Mutating a minibinder against riboflavin kinase

The target is riboflavin kinase from Candidatus Woesearchaeota.

Target sequence: MKITGIVFSGLKEASVYMRMPEYKEKFNSALGFVPFEGTLNLKISDEDTLQVAKLEPITIEGFSIGEKKFGAVTCHKVIVAGKKCAIIVAENSRYKKYNISAIEIAAPVSMREYLNVKDGDSVEVELLGI

Starting binder sequence: SKADLIDLSKLSADEKIQFLDFVDKREDGTFEMTPETREKIQKLLEKVNKRLGLNLTFEEFDEIIQELAEEEKAEQQ

Co-folded model of the target and the binder:
Amino acid sequence: MKITGIVFSGLKEASVYMRMPEYKEKFNSALGFVPFEGTLNLKISDEDTLQVAKLEPITIEGFSIGEKKFGAVTCHKVIVAGKKCAIIVAENSRYKKYNISAIEIAAPVSMREYLNVKDGDSVEVELLGI
Amino acid sequence: SKADLIDLSKLSADEKIQFLDFVDKREDGTFEMTPETREKIQKLLEKVNKRLGLNLTFEEFDEIIQELAEEEKAEQQ
């Protein structure tokens, strides 16, 4: 199943996790790649948000290092322009909390550069496992 | 507090995202009040007032953004 999203400058919900060394190996183990330290944010329809919610989850469980706590992260494998990517949903995602129909995509490279896209451009995402 | 006056669930997705982005920039210290930023906040305020039936001033709206940023920062500690 394929959905179309509109590129926008999002809330950086998941991109913070891409920069944390504590998550780097966990993402590599879960996804089969080390994510670039940024995400592609896409506005999607309410209907497509429901389809994304049906995707098979890959869960990175929350953990602690000393007193510092690290939240759970849910991943959904997707294909964007033939490249293996993932939708990343943090435990406390404000997109979910405030019912914002948007997704964040992690990839092994900057997808803005790879796709040569900017805010307002359309991007097709192939959902896997539906 | 005046922050309770803003029911985010009644805003459009773009309005929610823009509002939360201003909160984040206040929280992480990257916010700068320039003429461009002031205009963007004013435009968002006009949409918020219209959609929610409020009559917040710029100063009140700016204080609400700052209050939420301080709350978010405190929750991270």

All structures and outcomes here come from computed predictions of the interface, not from measurements.

Round 1. K16D with E75A leaves the binder predicted to be weaker than its parent, the starting design. The first mutation reverses a charge on helix 1, and the second removes an acid from helix 3. Neither design can be placed reliably on the target, so contacts cannot explain the loss. The parent stays.

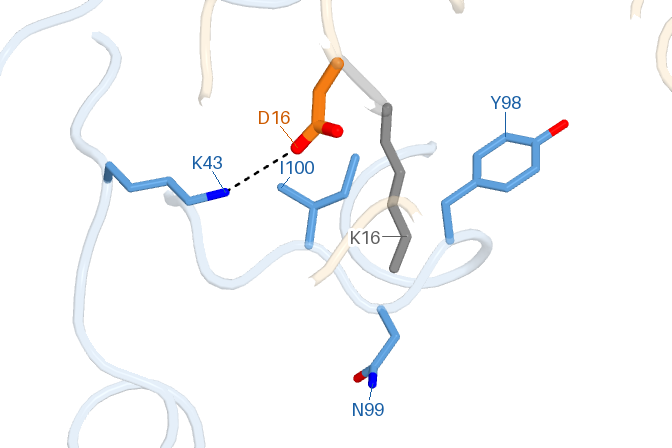
Binder mutation K16D, with the old side chain in gray, the new one in orange, and target K43, Y98, N99 and I100 in blue. Dashes in these pictures mark polar contacts in a single prediction; the text counts only contacts that most of the models share.

Round 2. The L20S and D24Q variant, set against the parent, is predicted to be a weaker binder. On helix 1, a hydrophobic leucine becomes a small polar serine and an acid becomes a neutral amide. Serine offers less nonpolar surface and generally suits a helix less well, but without a dependable model of either complex this is only a possible cause. Both mutations are dropped.

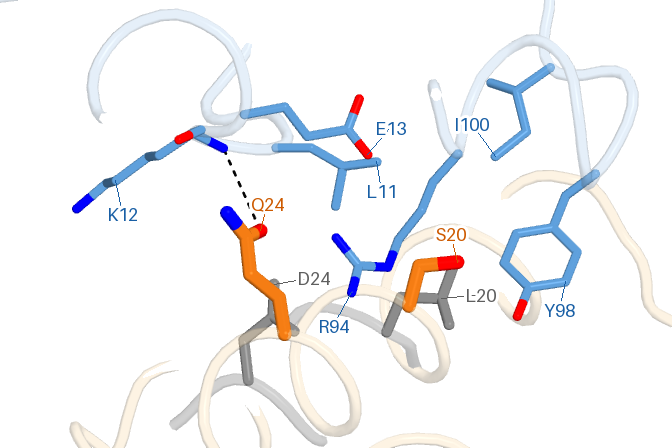
Binder mutations L20S and D24Q, with target L11, K12, E13, R94, Y98 and I100.

Round 3. What I17L and E72S do to predicted binding is weaken it. The helix 1 mutation keeps a hydrophobic side chain but moves its branch point, while the helix 3 mutation trades a long acid for a short hydroxyl group. The binding geometry remains uncertain, and neither can be singled out. The parent is retained.

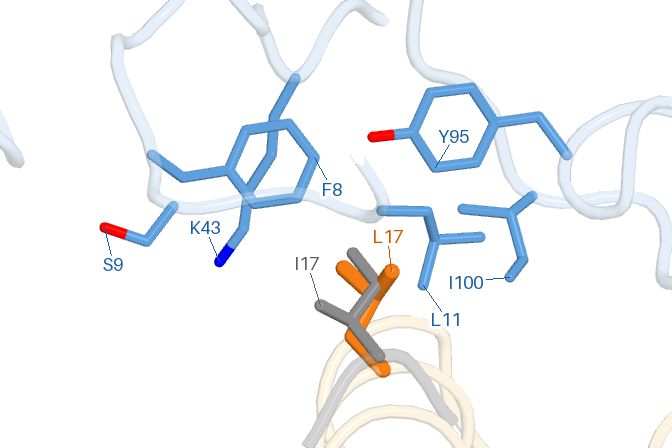
Binder mutation I17L, with target F8, S9, L11, K43, Y95 and I100.

Round 4. The K16R and D21S pair seems to hurt modelled binding. Both lie on helix 1, where arginine preserves a positive charge in a broader group and serine removes a negative one. With no trustworthy placement on the target, the reason stays open, and neither is kept.

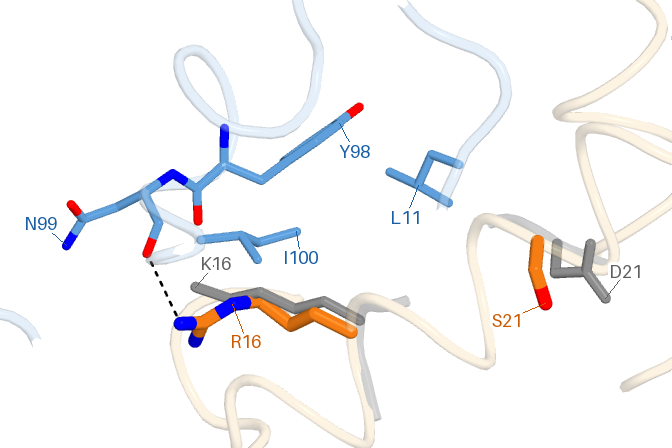
Binder mutations K16R and D21S, with target L11, Y98, N99 and I100.

Round 5. D14Y with D24R yields a binder expected to grip the target less firmly than the parent. Helix 1 gives up two acids for an aromatic ring and a basic side chain. The shift toward positive charge may be unfavorable, though the complexes are too uncertain to show it. The starting design remains the parent.

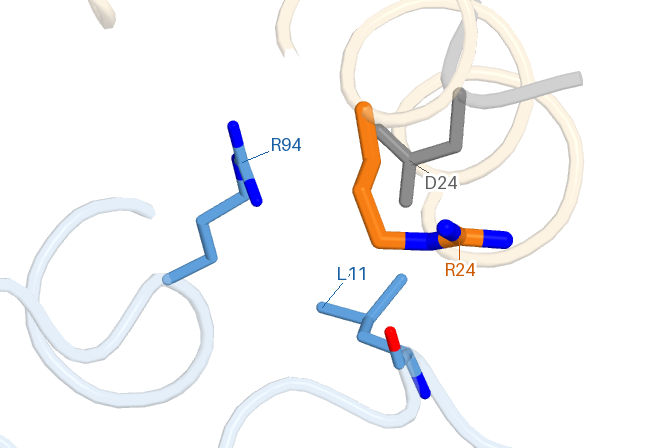
Binder mutation D24R, with target L11 and R94.

Round 6. Relative to the parent, I6L with A13N is predicted to favor complex formation by a large margin. The binder now takes a well-defined position on the target. Its loop residue L6 makes no lasting contact, whereas N13 on helix 1 rests against target S101 and hydrogen bonds to its backbone. An amide can pair with an exposed peptide group as alanine cannot, so N13 is the likelier contributor, although this round does not separate the two mutations. Both are carried forward.

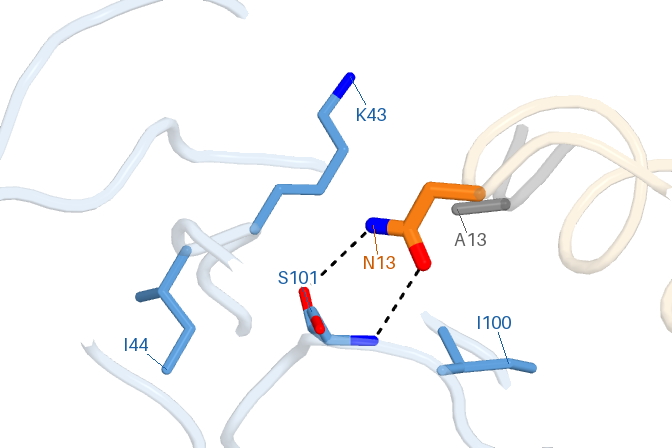
Binder mutation A13N, with target K43, I44, I100 and S101.

Round 7. D21Q leaves the design a stronger predicted binder. The aspartate on helix 1 only grazes target L11, while the glutamine hydrogen bonds to the backbone of target S9. Glutamine is longer by a methylene, is uncharged and can donate hydrogen bonds, which plausibly lets it reach and pair with this loop. The variant becomes the parent.

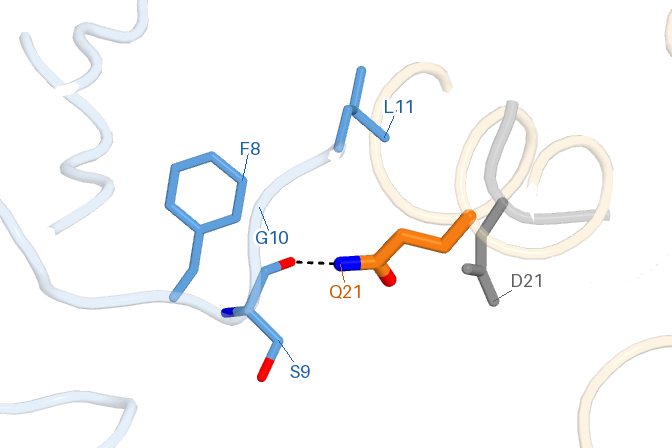
Binder mutation D21Q, with target F8, S9, G10 and L11.

Round 8. The L8M, D14L and E72K variant, set against the parent, is computed to be a weaker binder. In the binder's loop, methionine lies against target Y98 as leucine does. On helix 1, D14L gives up a salt bridge to target K43. On helix 3, E72K loses a salt bridge to target K97 and a hydrogen bond to target Y98, and brings a positive charge close to target R94. Binder N13 and K16 also lose their hydrogen bonds to the backbone of target S101 and N99. A poorer charge match with this basic surface is a reasonable inference. All three mutations are discarded.

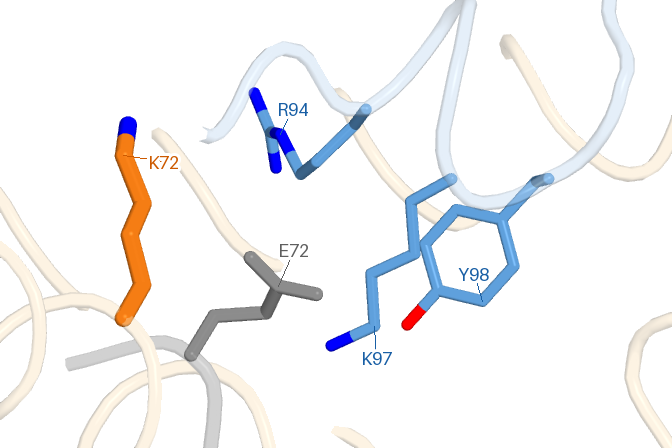
Binder mutation E72K, with target R94, K97 and Y98.

Round 9. What L8W, Q21M and E72W do to modelled binding is strengthen it. Binder W8 keeps the contact with target Y98 and adds a hydrogen bond to its backbone. Binder W72 surrenders the salt bridge to target K97, but lies against target R94 and Y98 and still hydrogen bonds to the tyrosine. Tryptophan combines a broad face with an NH donor, which may suit both sites.

Binder M21 loses the hydrogen bond to target S9. Elsewhere, binder L20 meets target I100, binder E75 replaces D24 as a salt-bridge partner of target R94, and binder K16 loses its bond to the backbone of target Y98. The gain belongs to the set, and all three mutations enter the parent.

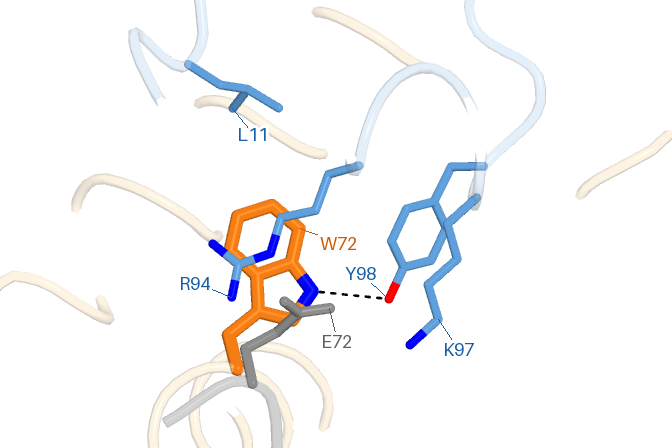
Binder mutation E72W, with target L11, R94, K97 and Y98.

Round 10. The combination of W8I, S9K and M21Q seems to do next to nothing to predicted binding. Binder I8 still touches target Y98 but cannot hydrogen bond through its side chain, and the neighboring K9 only brushes target K97, Y98 and N99. Binder Q21 recovers the bond to the backbone of target S9. Binder D24 and D28 gain salt bridges to target K12, while binder L20 leaves target I100. Gains and losses may cancel, and the parent is unchanged.

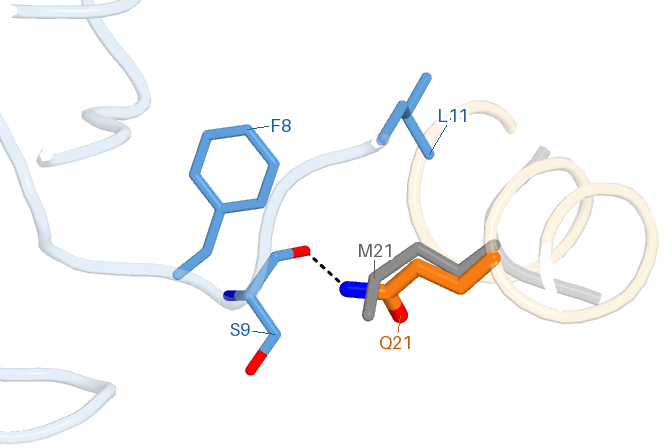
Binder mutation M21Q, with target F8, S9 and L11.

Round 11. E27K with E75G yields a binder predicted to grip the target far less firmly than the parent. Binder E27 on helix 1 forms a salt bridge with target R94, and lysine puts a like charge there instead. Binder E75 on helix 3 pairs with target R94 and K97, which glycine cannot do. Target Y98 also loses its contact with binder L68 and its hydrogen bond with binder W72. Stripping acids from this basic patch probably explains much of the loss, and glycine may loosen the helix too. Neither mutation is kept.

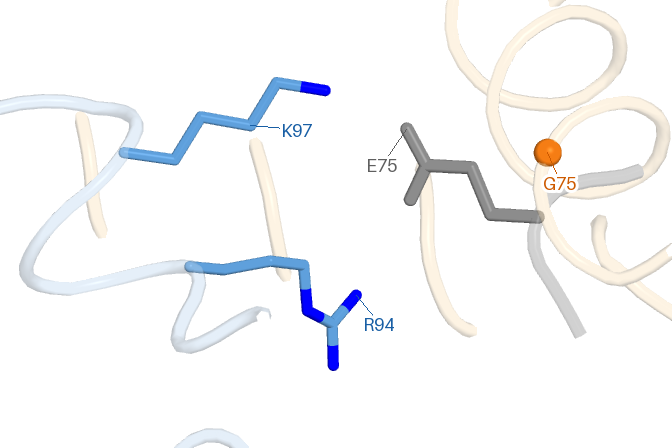
Binder mutation E75G, with target R94 and K97.

Round 12. Relative to the parent, W8L, D24V and E71Y are predicted to disfavor complex formation strongly. Binder L8 stays against target Y98 but lacks the backbone hydrogen bond. On helix 1, D24 rests on target L11, whereas valine only skims target L11 and R94. On helix 3, Y71 loses the glutamate's slight contact with target Y98. Binder L20, L68 and E75 also disengage from target I100, Y98 and R94, respectively. Several small losses may add up, but the contacts do not clearly account for so large a drop. The parent stays.

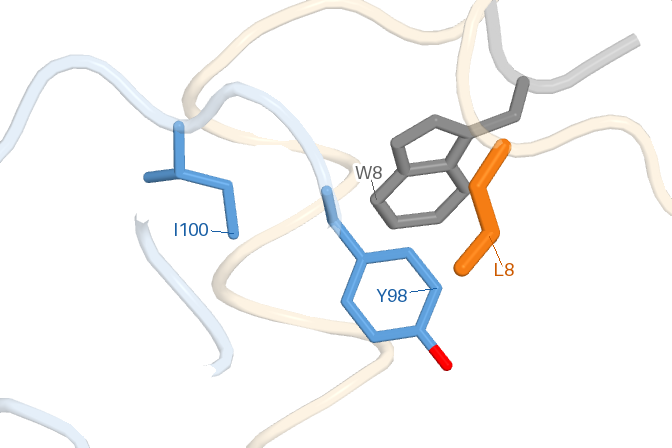
Binder mutation W8L, with target Y98 and I100.

Round 13. I17E, L20M and W72V leave the binder far weaker in the prediction, and it no longer has a reliable position on the target. In the parent, I17 on helix 1 nestles against target F8, K43 and I100, L20 against target Y98 and I100, and W72 against target R94 and Y98. A carboxylate at position 17 would be costly to bury, valine would cover much less than tryptophan, and methionine is more flexible than leucine. Any of these could contribute, and all are dropped.

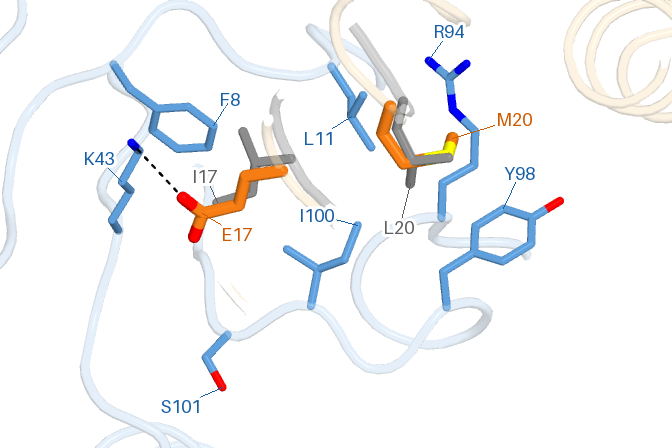
Binder mutations I17E and L20M, with target F8, L11, K43, Y98 and I100 among the residues drawn.

Round 14. The N13L and L68M variant, set against the parent, is expected to bind more weakly. Binder L13 touches target K43, I100 and S101 but forfeits the hydrogen bond to the S101 backbone. On helix 3, M68 keeps the contact with target Y98, and binder E71 gains a salt bridge to target K97. The added contacts apparently do not repay the lost hydrogen bond, though the methionine may share the blame. The parent is retained.

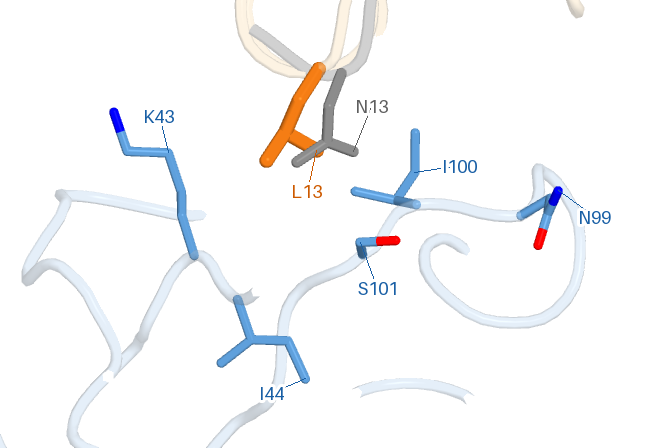
Binder mutation N13L, with target K43, I44, N99, I100 and S101.

Round 15. What L68I does to computed binding is leave it about as it is. Leucine sits against target Y98, while isoleucine, branched closer to the backbone, only just reaches it. Close contact from this position therefore seems to matter little. The parent keeps L68.

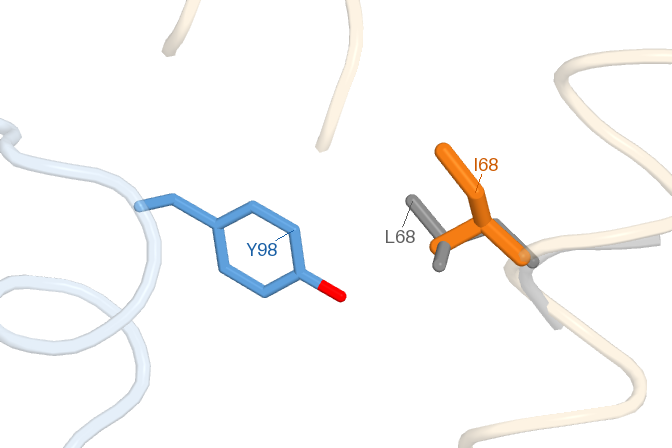
Binder mutation L68I, with target Y98.

Round 16. The W72E mutation seems to hurt predicted binding. The restored glutamate forms salt bridges with target R94 and K97, and still touches and hydrogen bonds to target Y98. However, binder E75 loses its salt bridge to target R94, binder D24 shifts from target L11 to R94, and binder L20 leaves target I100. This single reversal shows that tryptophan is preferred here, perhaps because its ring buries more surface while another acid competes for partners that E75 already serves. W72 stays.

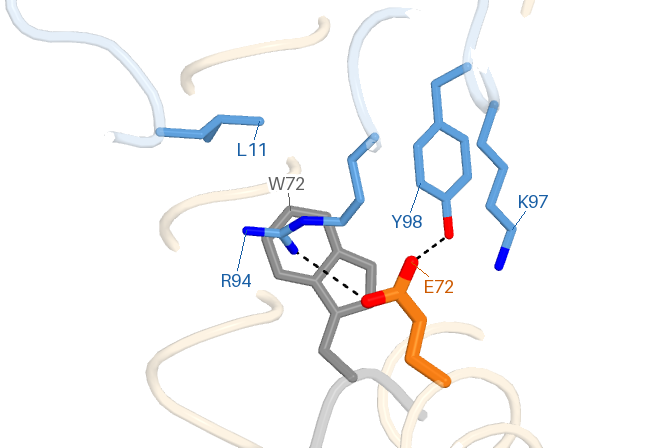
Binder mutation W72E, with target L11, R94, K97 and Y98.

Round 17. N13I yields a binder modelled to grip the target less firmly than the parent. Isoleucine lies against target K43 and I100 but gives up both the contact with target S101 and the hydrogen bond to its backbone. With no accompanying mutation, the loss can be assigned to position 13. Together with round 14, it suggests that a well-placed amide is worth more here than added hydrophobic contact. N13 stays.

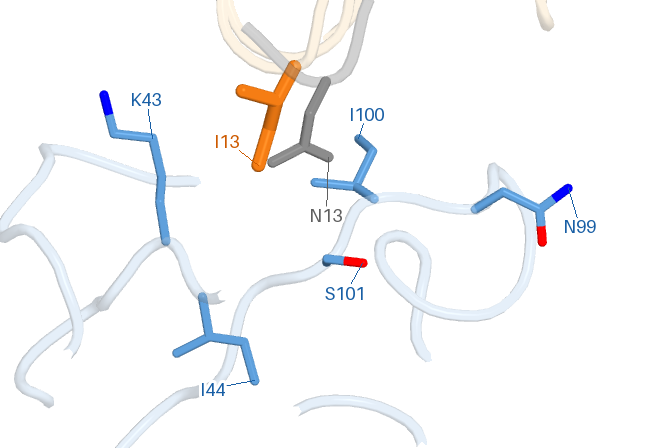
Binder mutation N13I, with target K43, I44, N99, I100 and S101.

Round 18. Relative to the parent, M21Q with L68I is predicted to favor complex formation. Binder M21 makes only glancing contact with target S9 and L11, whereas glutamine hydrogen bonds to the S9 backbone. Binder D24 gains a salt bridge to target K12, and binder I68 again touches target Y98 only lightly. Since L68I alone is neutral in the same parent, glutamine is the likely source of the gain, in agreement with round 7. Both mutations are kept.

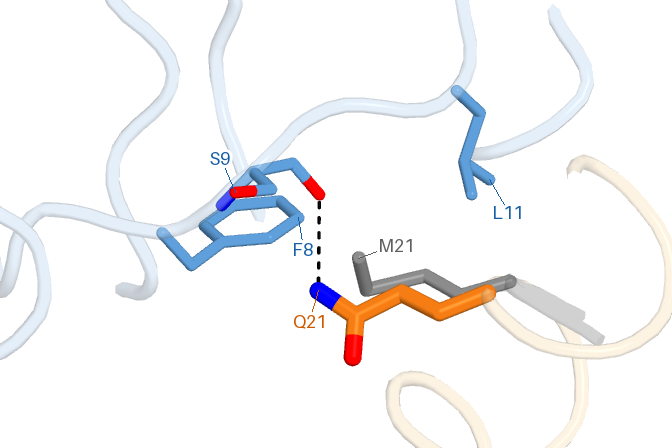
Binder mutation M21Q, with target F8, S9 and L11.

The round 18 variant is the best design overall. It carries I6L, L8W, A13N, D21Q, L68I and E72W, has a confidently modelled interface, and is predicted to bind far better than the starting design.

Final binder sequence: SKADLLDWSKLSNDEKIQFLQFVDKREDGTFEMTPETREKIQKLLEKVNKRLGLNLTFEEFDEIIQEIAEEWKAEQQ

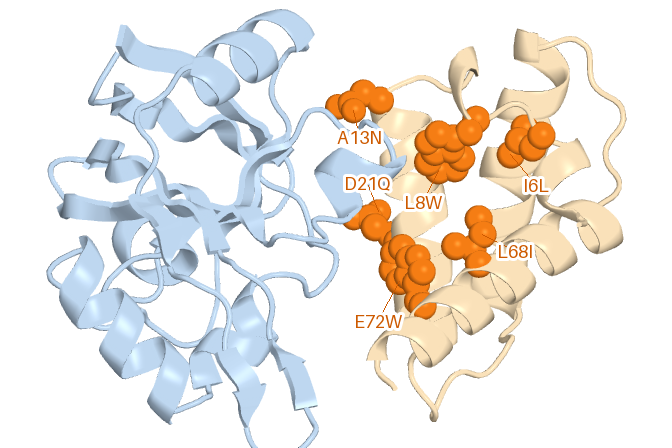
The whole final complex, with the target in pale blue, the binder in pale orange, and the side chains that differ from the start as orange spheres.

The predictions favor a binder that hydrogen bonds to the backbone of the target's loops. Amides on helix 1 do this well, with N13 reaching target S101 and Q21 reaching target S9, and single mutations support both choices. Binder K16 adds a bond to the backbone of target N99. The predictions also favor tryptophans around target Y98, at binder position 72 and, less certainly, position 8. Between these anchors, hydrophobic I17 and L20 cover target F8, L11, Y98 and I100, although neither is tested alone.

Around that core, the favored binder sets acids against the target's basic residues: D14 against target K43, D24 against target K12, E27 against target R94, and E75 against target R94 and K97. Binder position 68 accepts either leucine or isoleucine. The predictions disfavor a hydrophobic replacement for N13, aspartate at position 21 and glutamate in place of W72. On the evidence of combined mutations, they also disfavor a charge at position 17, removal of the salt-bridging acids at positions 14, 24, 27 and 75, and positive charge near target R94.